Student: The target is an HPt domain-containing protein from Pseudoalteromonas, with this sequence: MNTQPDELKTLNRSTIIDLVGDEPDKIKKFHSEFLAQAASVLKTIVKSFNINDFGELKSQAHFLKTSARAVGAERSAYFLETIEHYSLAKNKAAIKQVIIKLNSEFIAIKKELTNGE

The starting minibinder is: SREQKERIFRLAMELLEEDDPEEQMRIARELLGALKEAGSPLAESFEREVETGENLLGAALEVQWSVAN

Predicted structure:
């Protein structure tokens, strides 16, 4: 995988516009719903990480990745896919590092939605 | 205060990035002190995780969410 996460967008508005049209209220709702889902799924990912349930870890990361791509959260999707790959390899140290980066990315999204940016 | 939130965020990041259990616990206790000093509603639950050690990762992430708002 040659894509660098710094080249990916935190939220690509073109993606969500292609999905639901250029309707600001719908876009804001989908972004807010994604962030709520992300917070919940991240808790499950961390729980699975703590008990070495790599299968559930991969499954939850895959599930959220689909939602992230749909709303244009490209960097989030990249980190979630990376978690899937390291879960298959059972590389716990690498998974932890990506979870930390993923959390920082969700905080970046939250700041955009809170500030209306 | 902003200074308190920034210190809490930094300590949580230091805890997240530390791999040595003894250093993790030292940083966790420093973070707990900062949470108590700031009057954070998370201080009590974080103290429980320091005592059990069962979910320090999740607790540190939750702390970062709380001060990022």
């Amino acid at each position: 995988m040659n894509t660098q996460p710094d080249e990916l967008k935190t939220l690509n508005r073109s993606t969500i516009i292609d999905l639901v049209g250029d309707e600001p209220d719908k876009i804001k709702k989908f972004h807010s719903e994604f962030l709520a889902q992300a917070a919940s799924v991240l808790k499950t990912i961390v729980k699975s990480f703590n008990i070495n349930d790599f299968g559930e870890l991969k499954s939850q990361a895959h599930f959220l990745k689909t939602s992230a791509r749909a709303v244009g959260a490209e960097r989030s999707a990249y980190f979630l896919e990376t978690i899937e790959h390291y879960s298959l390899a059972k590389n716990k140290a690498a998974i932890k590092q990506v979870i930390i980066k993923l959390n920082s990315e969700f905080i970046a999204i939250k700041k955009e939605l809170t500030n209306g940016e | 205060s902003r200074e308190q939130k920034e210190r809490i965020f930094r300590l949580a990041m230091e805890l997240l990035e530390e791999d040595d259990p003894e250093e993790q616990m030292r940083i966790a206790r420093e973070l707990l002190g900062a949470l108590k000093e700031a009057g954070s509603p998370l201080a009590e639950s974080f103290e429980r995780e320091v005592e059990t050690g069962e979910n320090l990762l999740g607790a540190a992430l939750e702390v970062q969410w709380s001060v990022a708002n």

All structures and binding outcomes discussed here are computed predictions, not measurements.

Tell me whether changing the binder's Gln64 to Ala affects binding.

Tutor: It seems to: predicted binding weakens sharply. Gln64, in helix 4, hydrogen-bonds to the target's Asn103, which alanine's side chain cannot do. Losing that bond may matter, but the variant has no reliable bound structure to inspect. The starting design stays as the parent, on which the next variant is built.

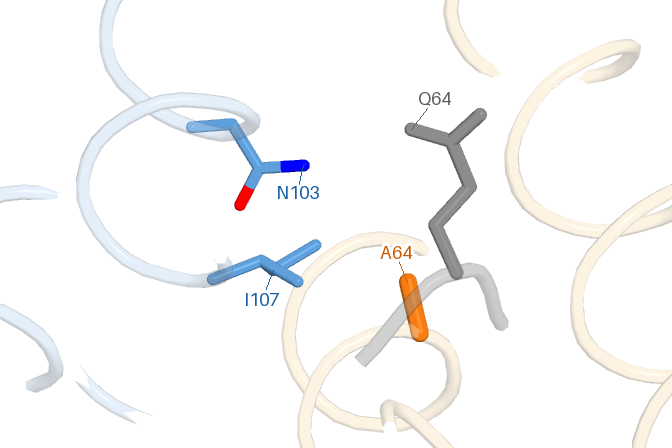
Gln64 to Ala, with the old side chain gray, the new one orange, and the target's Asn103 and Ile107 blue. In every panel, a dashed line is a polar contact in that particular model; a bond that most other predictions lack is treated as absent in the text.

Student: Asp19 to Pro: good idea or bad idea for binding?

Tutor: Neither, really. Predicted binding holds steady. This loop residue gives up its salt bridge to the target's Lys96, and the binder's Leu16 loses its backbone hydrogen bond to that lysine. The binder's Phe9 settles against the target's Ile107, which may compensate. Asp19 stays.

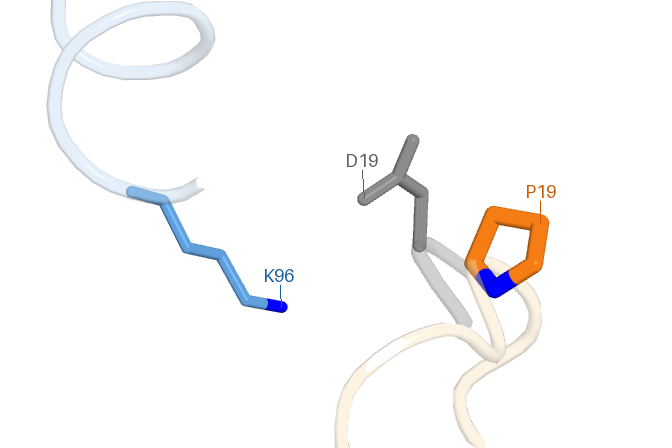
Asp19 to Pro, beside the target's Lys96.

Student: Does the Gln24 to Ser variant bind more tightly than the parent?

Tutor: No, modelled binding is essentially unchanged. Gln24, in helix 2, only grazes the target's Lys96, and serine makes no lasting contact, so there is probably little to lose. The parent is kept.

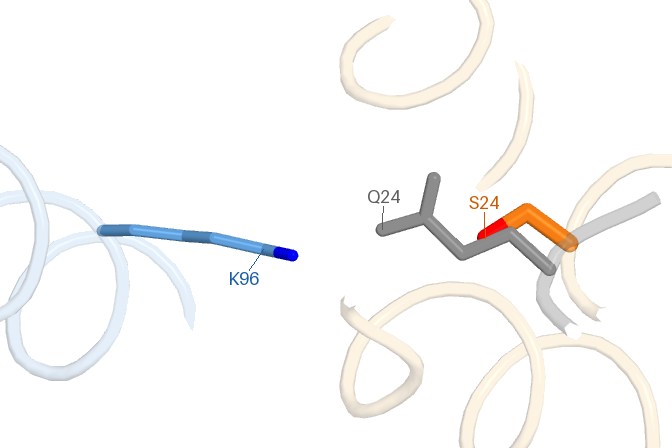
Gln24 to Ser, with the target's Lys96.

Student: Is Ala68 to Thr expected to enhance or reduce affinity?

Tutor: It is expected to do neither. Ala68, in the loop after helix 4, rests on the target's Ile107. Threonine keeps that contact, reaches the target's Lys111 and forms a backbone hydrogen bond with its Lys110. The binder's Trp65 gains a similar bond, and its Phe9 meets the target's Ile107. The added contacts bring no predicted benefit, so Ala68 remains.

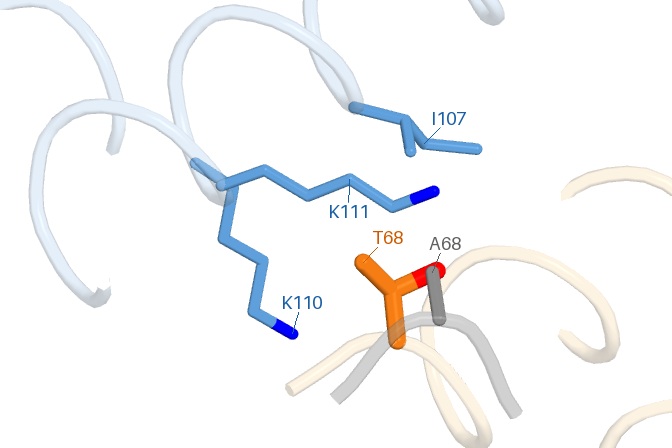
Ala68 to Thr, with the target's Ile107, Lys110 and Lys111.

Student: Should Phe9 to Ser go into an affinity-maturation round?

Tutor: It's optional; predicted binding seems unaffected. In this parent, Phe9 in helix 1 only brushes the target's Ile107, and serine has no stable contact. So light a touch appears dispensable. The parent keeps Phe9.

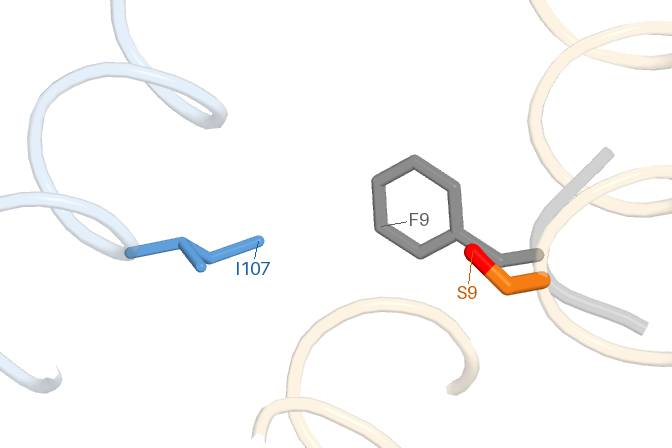
Phe9 to Ser, with the target's Ile107.

Student: I need a binder at least as good as the parent. Does Gly58 to Ala clear that bar?

Tutor: No, it is predicted to fall far short. Gly58, in helix 4, lies just within reach of the target's Val46, and alanine presses against that valine. This looks like added packing, but I infer that the helix sits too close to fit a methyl group comfortably. Gly58 stays.

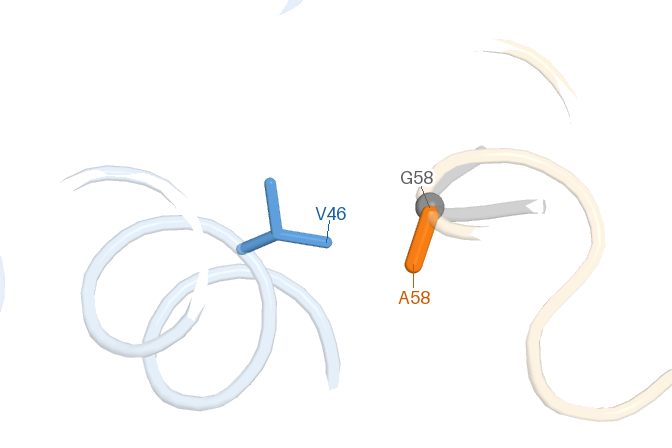
Gly58 to Ala, beside the target's Val46.

Student: Tell me whether Leu16 to Ala affects binding.

Tutor: It seems to: predicted binding improves. At this helix 1 position, both residues lie against the target's Ile100 and make a backbone hydrogen bond with its Lys96. Elsewhere, the binder's Leu57 gains contact with that lysine, while its Met13 leaves the isoleucine. A smaller side chain may let the binder seat better. This variant becomes the parent.

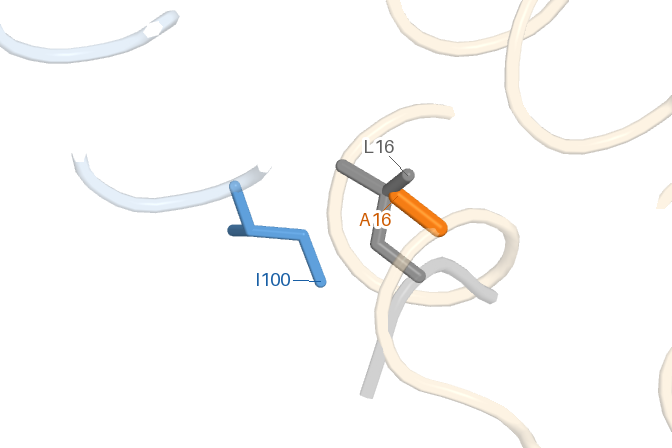
Leu16 to Ala, beside the target's Ile100.

Student: Ala68 to Trp: good idea or bad idea?

Tutor: Bad idea by the predictions; binding drops. Tryptophan keeps alanine's contact with the target's Ile107 and adds its Lys111, while the binder's Asn69 gains a hydrogen bond to the target's Lys110. These contacts don't explain the drop, though a bulky ring may be awkward here. Ala68 is retained.

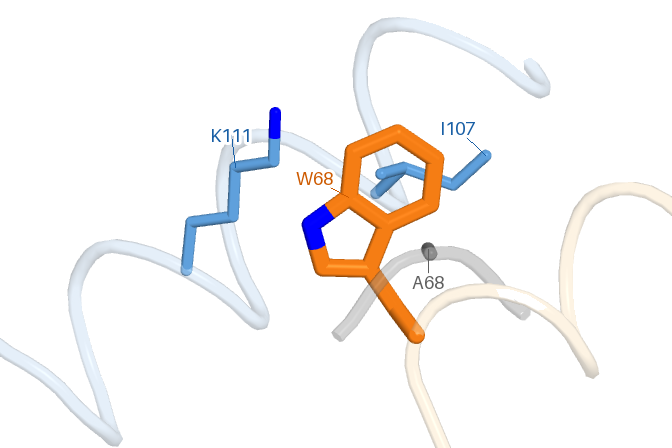
Ala68 to Trp, with the target's Ile107 and Lys111.

Student: Does the Ala68 to Glu variant bind more tightly than the parent?

Tutor: No; computed binding is weaker. Glutamate rests on the target's Ile107 as alanine does, but forms no salt bridge with the nearby target lysines. An unpaired charge against a hydrophobic side chain is a plausible cost. The parent is unchanged.

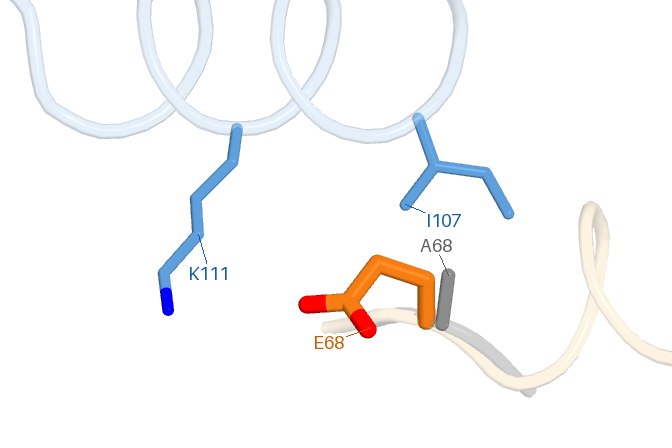
Ala68 to Glu, with the target's Ile107 and Lys111.

Student: Is Met13 to Gln expected to enhance or reduce affinity?

Tutor: It is expected to enhance it. Met13, in helix 1, has no persistent target contact in this parent, and glutamine only skims the target's Ile100, so the contacts explain little. A polar residue may suit a position that is no longer packed against the target. Gln13 joins Ala16 in the new parent.

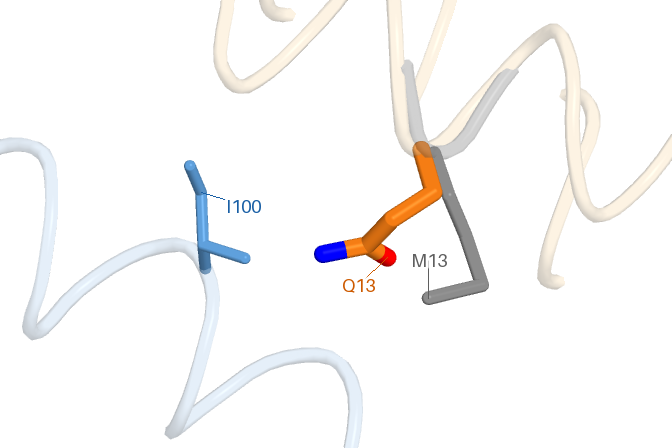
Met13 to Gln, with the target's Ile100.

Student: Should Ala16 to Tyr go into an affinity-maturation round?

Tutor: No; it seems to undermine predicted binding severely. Tyrosine preserves the backbone hydrogen bond to the target's Lys96 and the contact with its Ile100. The binder's Gln64 and Asn69 even gain packing against the target's Ile107 and Lys110, respectively. Since alanine outranks both leucine and tyrosine, limited room is the likely explanation. Ala16 stays.

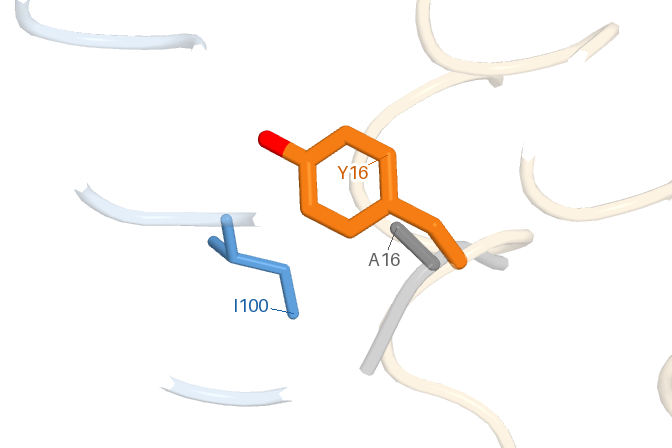
Ala16 to Tyr, beside the target's Ile100.

Student: Is the Leu61 to Ala variant at least as good as the parent?

Tutor: Yes, it is predicted to match it. Leu61, in helix 4, leans on the target's Asn103, whereas alanine hardly reaches it. That side-chain packing apparently contributes little. With no gain, the parent keeps Leu61.

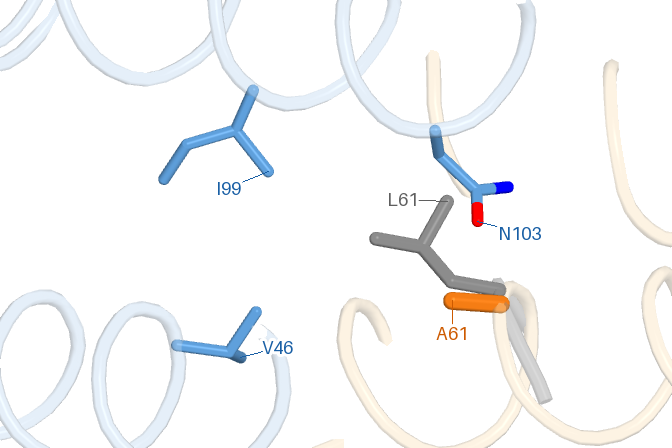
Leu61 to Ala, with the target's Val46, Ile99 and Asn103.

Student: Tell me whether Phe9 to Val affects binding.

Tutor: It seems to: modelled binding weakens. In the current parent, Phe9 lies against the target's Ile107, and the shorter valine loses that contact. Serine is tolerated in the starting design, where the ring only brushes the target, so the ring's value may depend on how the parent sits. Phe9 remains.

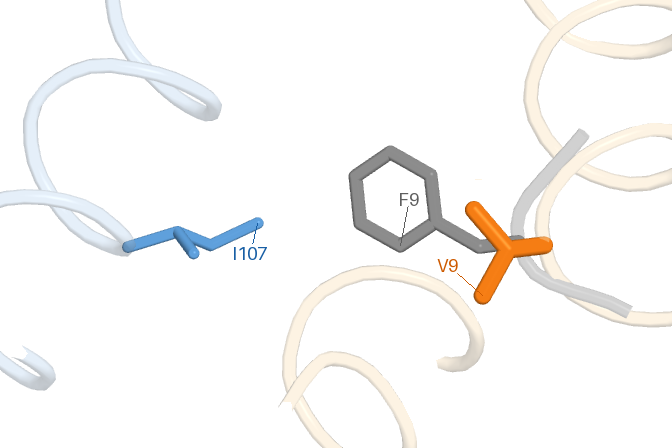
Phe9 to Val, with the target's Ile107.

Student: Gln64 to His: good idea or bad idea?

Tutor: Bad idea; predicted binding drops steeply. Histidine still hydrogen-bonds to the target's Asn103 and also contacts its Ile107, while the binder's Phe9 loses its hold on that isoleucine. Taken with the alanine variant, this suggests that a hydrogen bond alone is not enough, and that glutamine's reach and shape matter. Gln64 stays.

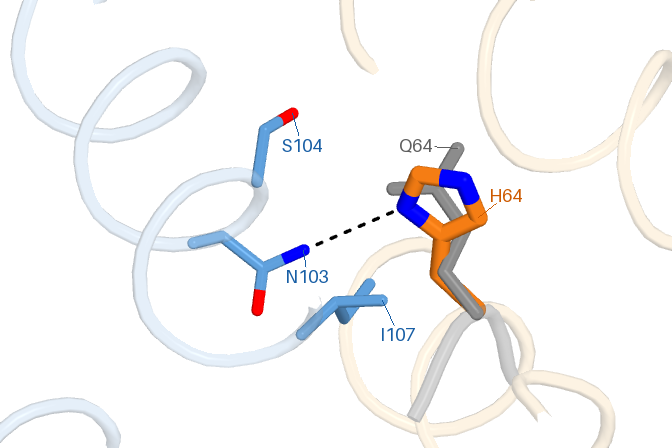
Gln64 to His, with the target's Asn103, Ser104 and Ile107.

Student: Does the Leu61 to Glu variant bind more tightly than the parent?

Tutor: No, computed binding is about the same. Glutamate lies against the target's Asn103 as leucine does. The binder's Trp65 gains contact with the target's Ile107 as the binder's Ala68 loses it. Position 61 seems to tolerate both a small residue and a charged one. Leu61 is kept.

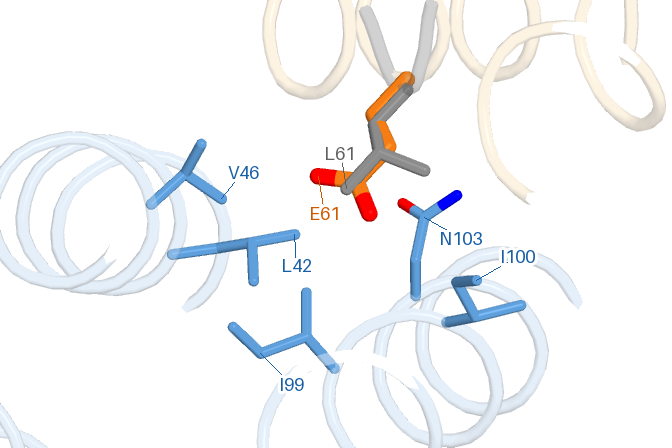
Leu61 to Glu, with the target's Leu42, Val46, Ile99, Ile100 and Asn103.

Student: Is Trp65 to Phe expected to enhance or reduce affinity?

Tutor: It is expected to enhance it. Trp65, in helix 4, nestles against the target's Leu35, Ala39 and Phe106, with a backbone hydrogen bond to its Lys110. Phenylalanine keeps all but the Ala39 contact and adds packing against the target's Ile107 and Lys110. The binder's Leu61 and Ala68 also gain backbone hydrogen bonds to the target's Asn103 and Lys110, respectively. The smaller ring may let the helix settle closer. Phe65 is carried forward.

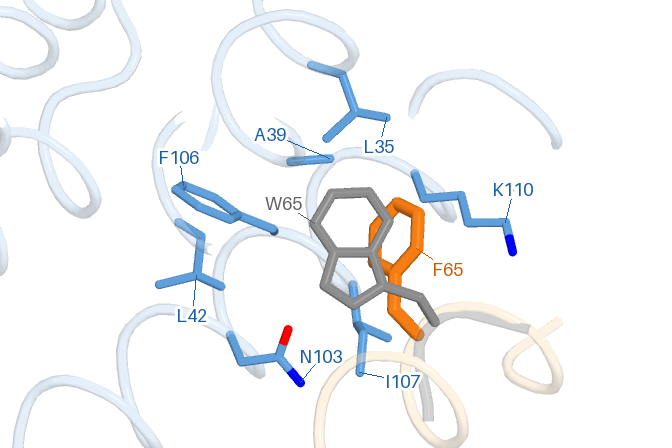
Trp65 to Phe, with target residues including Leu35, Ala39, Phe106, Ile107 and Lys110.

Student: Which design ranks best overall?

Tutor: The one combining Leu16 to Ala, Met13 to Gln and Trp65 to Phe. Its predicted binding is far better than the starting design's, and its interface is modelled with confidence.

Its sequence is: SREQKERIFRLAQELAEEDDPEEQMRIARELLGALKEAGSPLAESFEREVETGENLLGAALEVQFSVAN

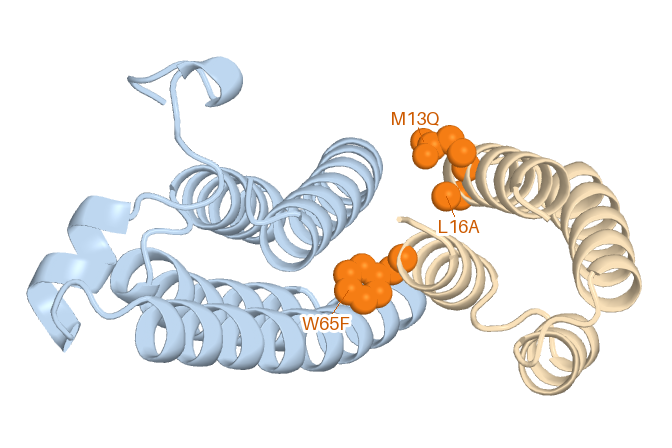
The whole final complex, with the target pale blue, the binder pale orange, and the binder's changed side chains, Gln13, Ala16 and Phe65, as orange spheres.

Student: What does this target want from a binder?

Tutor: The predictions favor a close fit against its helices, with much of the interface carried by the binder's helix 4. There they favor glutamine at 64 to hydrogen-bond with the target's Asn103, glycine at 58 opposite its Val46, and phenylalanine over tryptophan at 65 for the hydrophobic patch formed by its Leu35, Phe106 and Ile107. On the binder's helix 1, they favor a small alanine at 16 and a polar glutamine at 13, both near the target's Ile100, and phenylalanine at 9 once that ring rests on the target's Ile107.

In the final model, the binder's Leu57 also covers the target's Val46 and Phe49, and the binder's Asp19 and Glu62 form salt bridges with the target's Lys96 and Lys43, respectively. No variant tests binder positions 57 or 62, while 19, 24 and 61 tolerate the replacements tried.

In the binder, the predictions argue against bulk at 16, even a methyl group at 58, alanine or histidine at 64, valine at 9, and tryptophan or glutamate at 68. Several of those variants add contacts yet rank lower, so a side chain's fit to the available space appears to matter more than how much of the target it touches.